Walking a nanobody interface on a viral PC4-like protein

A tryptophan sits on a loop of the target, with a tyrosine on one side and an asparagine and an isoleucine on the other. The target is a transcriptional coactivator p15 (PC4) C-terminal domain-containing protein from a prokaryotic dsDNA virus, and the binder is a nanobody. Every structure and outcome here is a computer prediction, and none is a laboratory measurement.

Target: MDNEKIIARIARNESDELLVRSGRYWNIDIIDLRWYNNNNPTRKGLRCNMKEARLLLRALQKTIGDVNEDEQKSDEN

Starting nanobody: QVQLQESGGGLVQAGGSLRLSCAASGRISSSYLMGWFRQAPGKEREFVAAVFWSDGITYNADSVKGRFTISRDNAKNTVSLQMNSLKPEDTAVYYCAAADFQDSDPKELAYWGQGTQVTVSS

Co-folded model of the target and the binder:
Amino acid sequence: MDNEKIIARIARNESDELLVRSGRYWNIDIIDLRWYNNNNPTRKGLRCNMKEARLLLRALQKTIGDVNEDEQKSDEN
Amino acid sequence: QVQLQESGGGLVQAGGSLRLSCAASGRISSSYLMGWFRQAPGKEREFVAAVFWSDGITYNADSVKGRFTISRDNAKNTVSLQMNSLKPEDTAVYYCAAADFQDSDPKELAYWGQGTQVTVSS
Repeated sequence: MDNEKIIARIARNESDELLVRSGRYWNIDIIDLRWYNNNNPTRKGLRCNMKEARLLLRALQKTIGDVNEDEQKSDEN
Repeated sequence: QVQLQESGGGLVQAGGSLRLSCAASGRISSSYLMGWFRQAPGKEREFVAAVFWSDGITYNADSVKGRFTISRDNAKNTVSLQMNSLKPEDTAVYYCAAADFQDSDPKELAYWGQGTQVTVSS
């Protein structure tokens, strides 16, 4: 139905992982970020349309860049 | 709980227009999608158009893009489908639907109306 694809699996431990999935829902391209426990989806997650996903990407890129810059400065000192 | 009731279907000549309306009863939360699907005889139900309840952003199937316009009225708790340049292949039962876009389980629930017949004669 929704042409689902798993984009990434980010393991936390043996039973918990964060899945990033793409697909379509009512002709809307979506990204779903969700914690799975023992291969079952949990209520801990978020579904985005592509506009929301692009804004999230921008926010994460800025934050991750700042963290990497701070870590490099700490190592030099 | 959401209950949906369609109106505005009927018989129209090719090239003509119709406006479908869907009245919702009950509270529609900001995370909801409202939309229209259609089913022609012998075919599977197919997506036509959707609108986000919160901000009114719309999505259309390619087959109706440029001809159909979905809209919603939060104050009247309604969603409408303006259908222009109608073609015989648009003949179908049209269903109003509502679903929570943030639902974690895709098998949980769209709410559906009873359907309204649209017949486009050549």

Numbering runs sequentially along each chain, with no antibody scheme. The tryptophan is target W26, which begins among binder L33, F37, F47, A50, A97 and A99. Binder F52 and Y59 cover target I28, while F101 and Q102 reach the strand carrying target R47. All swaps are in the binder. Each variant is built on and compared with the current lead, initially the starting nanobody, and its swaps are kept only if it takes the lead.

Variant 1. The F52->R, A99->E, P106->S variant, modelled with the target, is seemingly a weaker binder. In the lead, F52 lies against target I28 and A99 against target W26, while P106 makes no lasting contact. The variant cannot be placed reliably, so its contacts are unknown, but putting charges against hydrophobic side chains is a plausible cost.

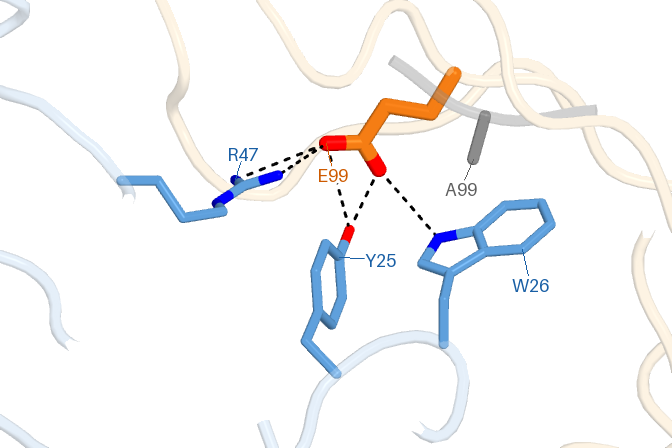
A99->E beside target Y25, W26 and R47, with the old side chain gray, the new one orange and target residues blue. Each close-up shows one of several predicted models, with close polar atoms joined by dashes; some don't hold up in repeat predictions, and the text doesn't count them.

Variant 2. The predicted outcome of P106->L with K107->E is a gain in binding. Neither CDR3 position had a stable contact before. Now L106 rests against target Y25 and R47, and E107 meets target M1 and hydrogen-bonds to its backbone. Leucine probably suits the tyrosine ring and the arginine's hydrocarbon stem, though the two swaps share the credit. This becomes the current lead.

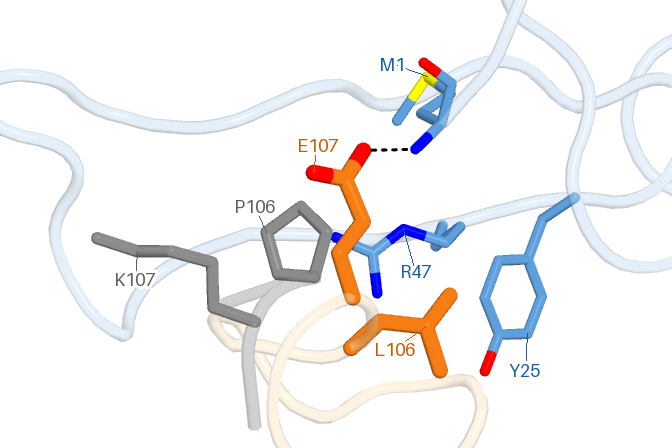
P106->L and K107->E with target M1, Y25 and R47.

Variant 3. Under D103->A and L109->D, interaction with the target is expected to be essentially unaffected. Position 103 bonds to target R47 through its own backbone, which alanine does as well as aspartate. Position 109 stays out of contact either way. The lead is unchanged.

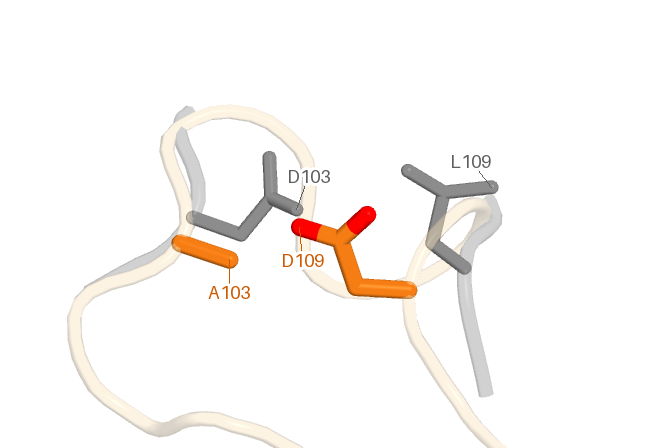
D103->A and L109->D, with no target residue near enough to draw.

Variant 4. The Q102->Y, S104->E, L106->W variant is modelled as a much weaker binder. It gives up the glutamine that hydrogen-bonds to the backbone of target R47 and the leucine against target Y25 and R47; S104 was only at the fringe. No dependable pose emerges. Two large rings may be too much around that arginine.

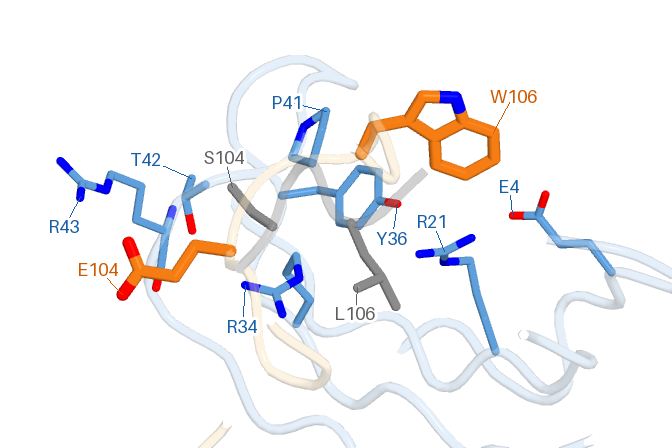
L106->W and S104->E laid onto the lead's pose, near target R34, P41, T42 and R43.

Variant 5. The computed outcome of L33->N with Y59->R is a large loss of binding. In the lead, L33 in CDR1 spans target Y25, W26 and I28, and Y59 in CDR2 also covers target I28. The variant has no convincing placement, probably because a polar amide and a charge make poor cover for this greasy patch.

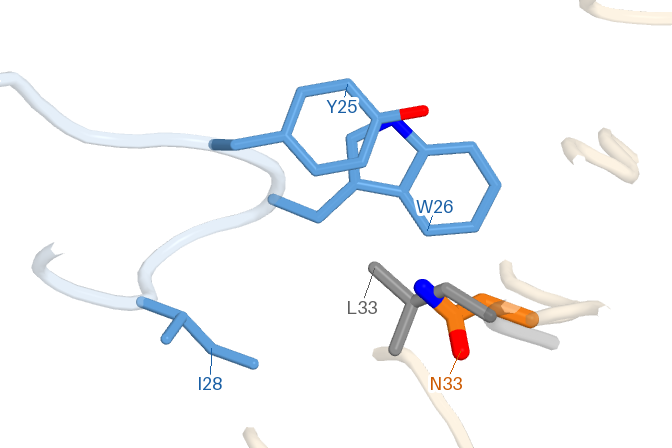
L33->N beside target Y25, W26 and I28.

Variant 6. Under A50->M and A99->Y, interaction is predicted to be strongly disfavoured. Both alanines border target W26, A50 only lightly, and A99 also meets target Y25. With the larger side chains, the complex has no trustworthy arrangement. The likely lesson is that small residues leave the tryptophan room to sit.

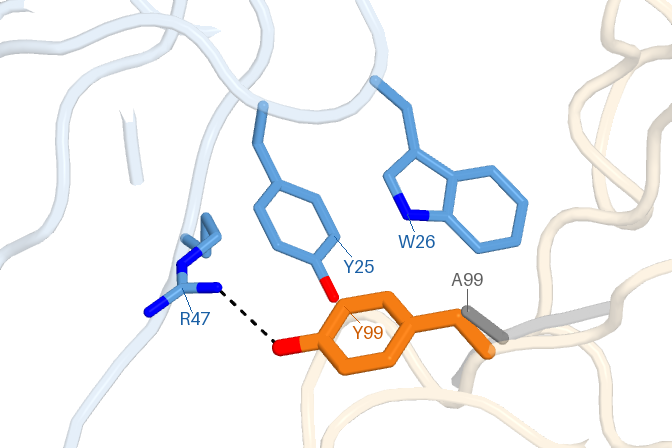
A99->Y with target Y25, W26 and R47.

Variant 7. With L33->M and Y59->I, the modelled nanobody appears to bind more weakly. M33 keeps target W26 and I28 but misses Y25, while I59 holds target I28 and adds N27. Elsewhere, binder F101 loses its backbone bond to target R47. Both swaps remain hydrophobic, which suggests that shape matters too.

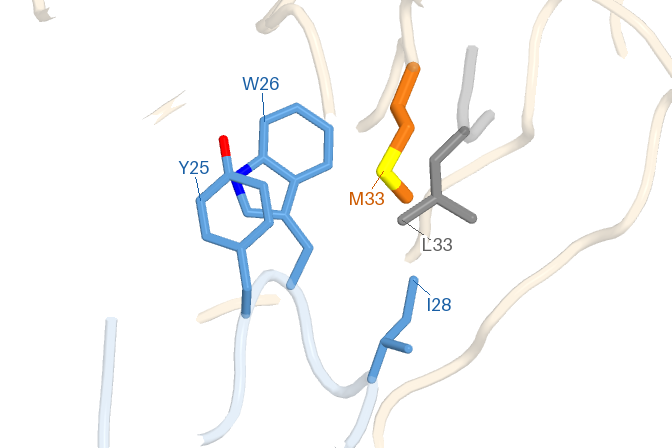
L33->M against target Y25, W26 and I28.

Variant 8. The expected result of A98->I, L106->Y and E107->L is a loss of binding. Position 98 only grazes target W26, before and after. Y106 leaves target Y25 and R47 for P41, and L107, with no side-chain acceptor, loses target M1. Binder F101 and D103 also lose their backbone bonds to target R47, so the disturbance seems to spread along CDR3.

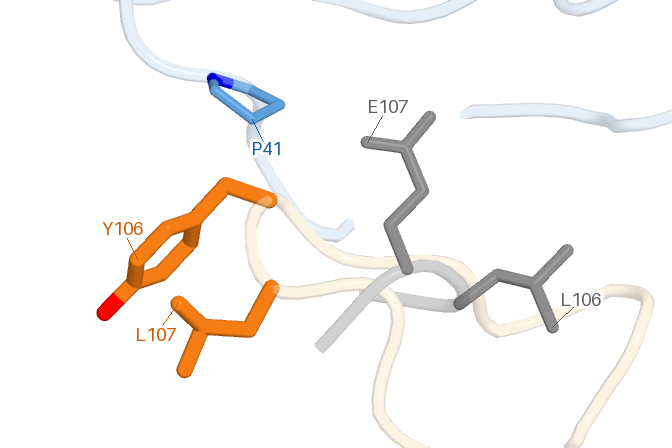
L106->Y and E107->L near target P41, with the old binder laid onto the new pose.

Variant 9. Under Y59->F, Q102->R and L106->I, interaction is computed to be disfavoured. F59 still covers target I28. R102 loses glutamine's bond to the backbone of target R47, perhaps because the two positive charges repel. I106 moves from target Y25 and R47 to P41, hinting that even leucine's isomer fits differently.

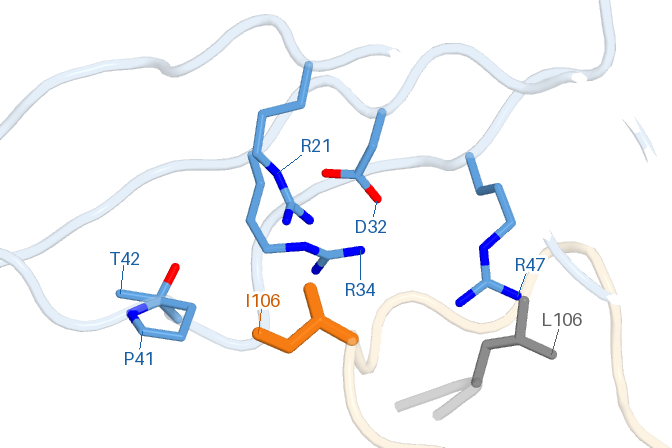
L106->I near target R34, P41, T42 and R47, with the old binder laid onto the new pose.

Variant 10. The Y59->V, A98->M variant looks, in the model, like a weaker binder. V59 keeps target I28 and adds N27, and M98 remains marginal to target W26. CDR3 gains polar contacts with target R34 and R43 but loses the backbone bonds from F101 and D103 to target R47. That trade may be the cost, although the local contacts do not explain why it happens.

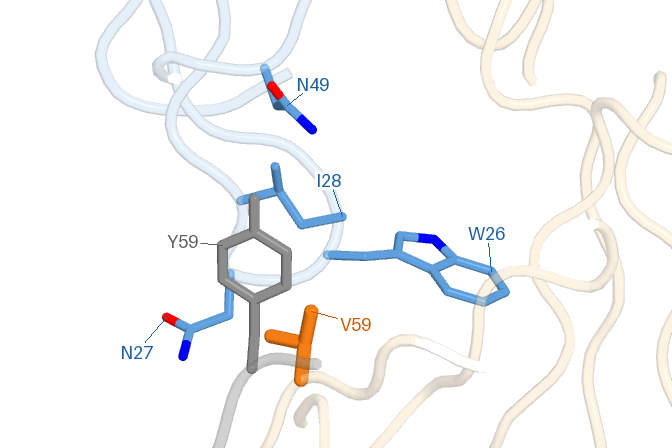
Y59->V with target W26, N27, I28 and N49.

Variant 11. The predicted outcome of L33->F with D103->L is a large loss of binding. The lead's L33 nestles among target Y25, W26 and I28, and its D103 backbone bonds to target R47. The variant finds no credible pose. Since position 103 tolerated alanine, crowding by the phenyl ring is a reasonable suspect, but leucine at 103 is not cleared.

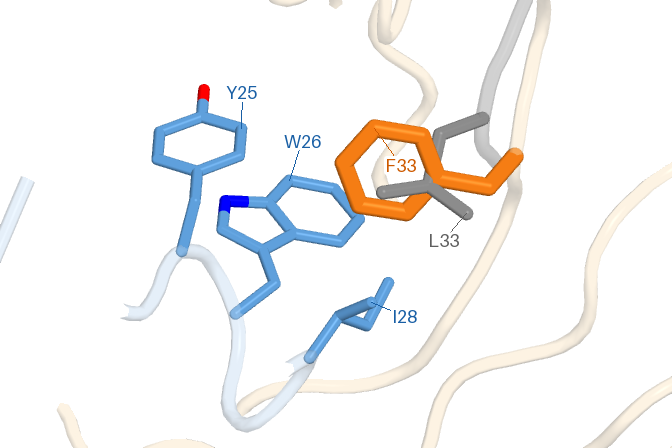
L33->F beside target Y25, W26 and I28.

Variant 12. Under I57->E, D103->S and S104->L, interaction is expected to be favoured. E57 keeps isoleucine's contact with target K51, now with a complementary charge, and S103 preserves the backbone bond to target R47. Where serine merely brushed the target, L104 lies against its R34 and R43, presumably along their hydrocarbon stems. The three swaps enter the current lead together.

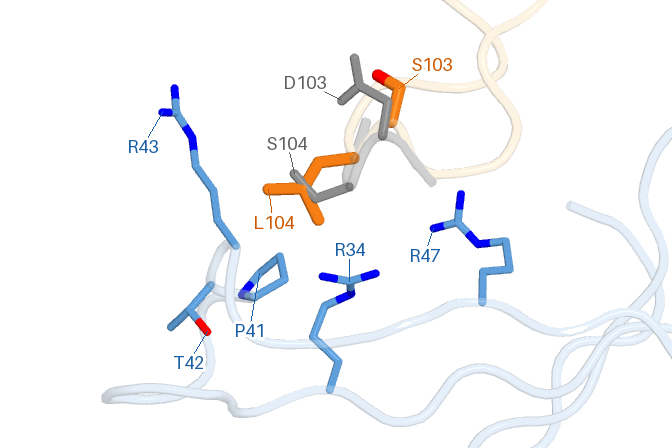
S104->L and D103->S with target R34, T42, R43 and R47.

Variant 13. The L33->M, A99->M variant is seemingly a weaker binder in the modelled complex. Both methionines reach target W26, and M33 keeps target I28, but each loses target Y25. The lead's backbone bond from L106 to target Y25 also goes, as does the bond from E107 to target M1. Longer chains may unsettle the fit around the tyrosine.

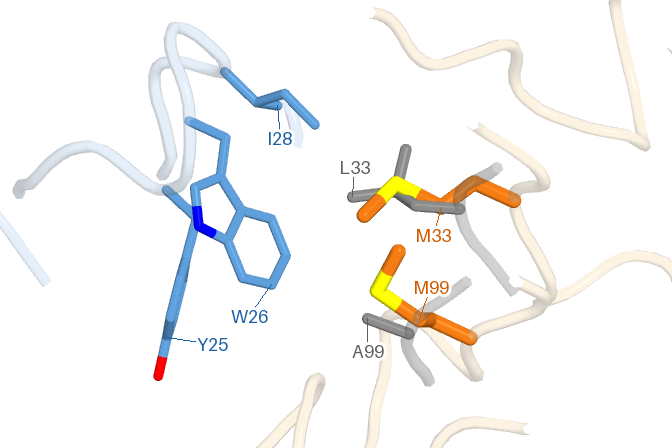
L33->M and A99->M with target Y25, W26 and I28.

Variant 14. The computed result of E57->P, S103->T and L106->F is a loss of binding. P57 leaves target K51, and binder D55 loses its salt bridge to that lysine. T103 no longer bonds to target R47. F106 abandons target Y25 and R47 for P41, as tyrosine and isoleucine did. Any of these losses could contribute.

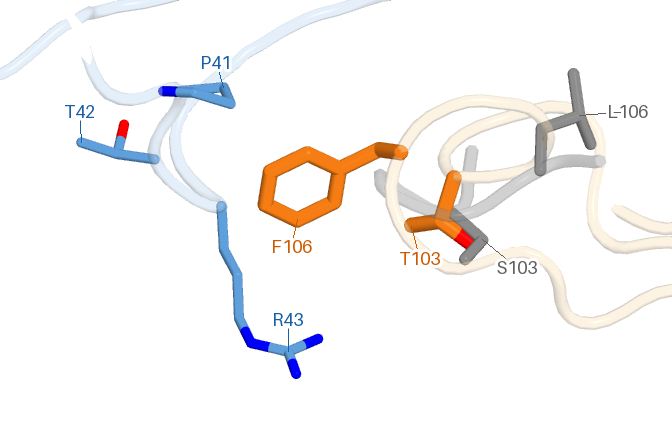
L106->F and S103->T near target P41, T42 and R43, with the old binder laid onto the new pose.

Variant 15. Under M34->F and A110->V, interaction is predicted to be favoured. Binder position 34 only skims target W26 with either side chain. V110 reaches that tryptophan, which alanine did not, and plausibly extends the hydrophobic rim around it. The contacts point to valine, but no variant separates the pair. Both join the current lead.

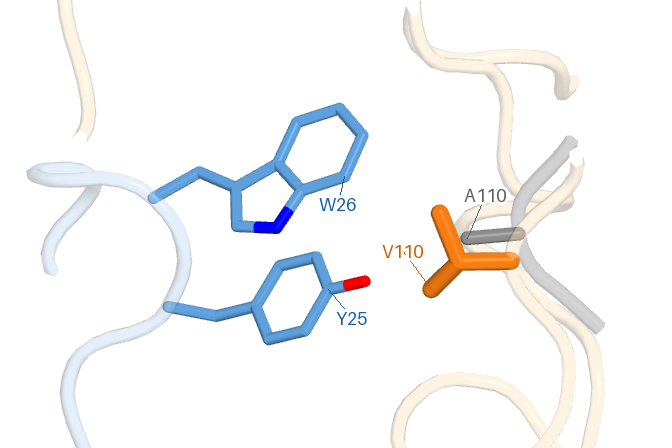
A110->V with target Y25 and W26.

Variant 16. The L33->V, L106->D variant is modelled as a far weaker binder. The shorter V33 keeps target W26 but loses Y25 and I28, and charged D106 lets go of target Y25 and R47. Backbone bonds to target N27 and R47 vanish too. Binder D105 gains a salt bridge to target R47 but sits near the like charge of target E4, and apparently cannot compensate.

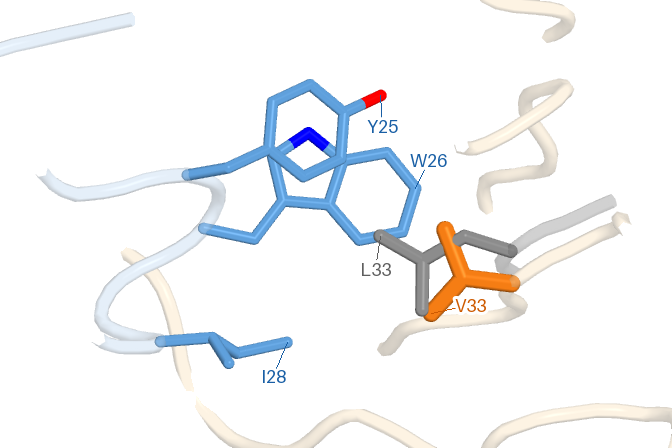
L33->V beside target Y25, W26 and I28.

Variant 17. The expected outcome of G35->P with Y59->E is a loss of binding. P35 makes fuller contact with target W26 than glycine did, but binder A97 loses that tryptophan and L33 loses target Y25. E59 meets target N27 and I28, putting a charge by a hydrophobic side chain. These changes seem to outweigh a new salt bridge from binder E57 to target K51.

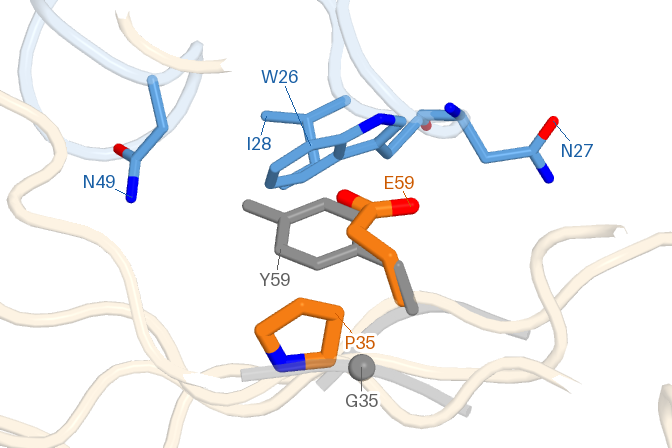
Y59->E and G35->P with target W26, N27, I28 and N49.

Variant 18. Under F34->L, G35->H and S103->N, interaction is computed to be strongly disfavoured. L34 loses its faint contact with target W26, H35 hydrogen-bonds to target Y25, and N103 drops the bond to target R47. The pose shifts, and binder L33, A97 and A99 all leave target W26. Histidine may fill space the tryptophan needs.

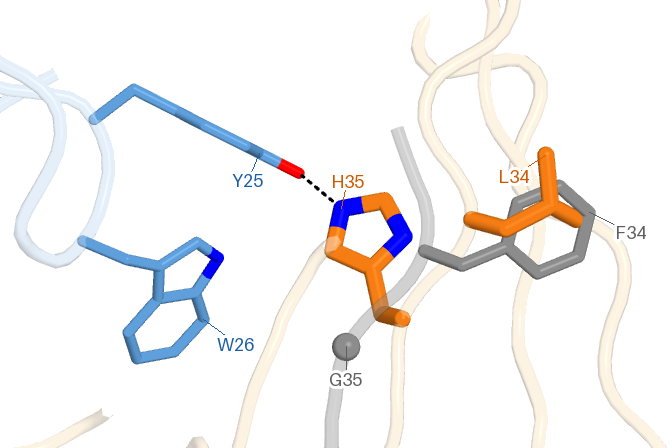
G35->H and F34->L with target Y25 and W26.

The best design overall is variant 15, carrying M34->F, I57->E, D103->S, S104->L, P106->L, K107->E and A110->V. It is predicted to bind far better than the start, with moderate confidence in the interface.

Final nanobody: QVQLQESGGGLVQAGGSLRLSCAASGRISSSYLFGWFRQAPGKEREFVAAVFWSDGETYNADSVKGRFTISRDNAKNTVSLQMNSLKPEDTAVYYCAAADFQSLDLEELVYWGQGTQVTVSS

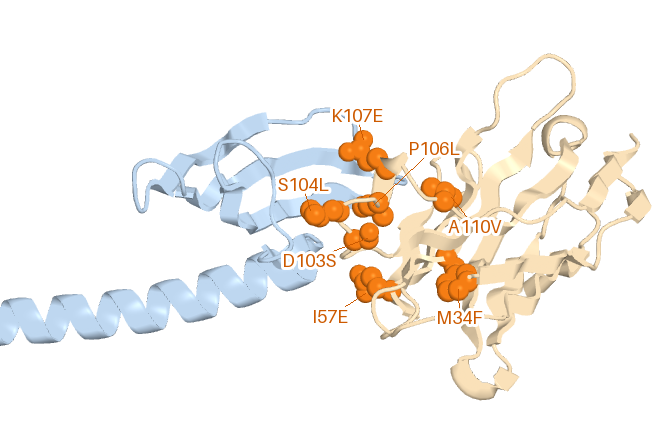
The final complex, with the target pale blue, the binder pale orange and side chains that differ from the start as orange spheres.

For this target, the predictions favour a hydrophobic pocket around its W26, walled by binder L33, F37, F47 and V110, with small residues at binder 35, 50, 97 and 99 leaving room. Leucine at 33 also reaches target Y25 and I28. Aromatic F52 and Y59 cover target I28, and the backbone of binder N60 bonds to target N27.

Along CDR3, they favour F101, Q102 and a compact residue at 103, all hydrogen-bonding with target R47. Leucine suits both 104, against target R34, T42 and R43, and 106, against target Y25 and R47. Glutamates fit at the edges, 57 near target K51 and 107 at target M1, although E107 lies close to the like charge of target E4.

The things to avoid are bulk inside the tryptophan pocket, charge against the hydrophobic patch, replacements for L33 or L106, and changes that cost the bonds to target R47. Because every variant combines swaps, these preferences are inferred from recurring patterns.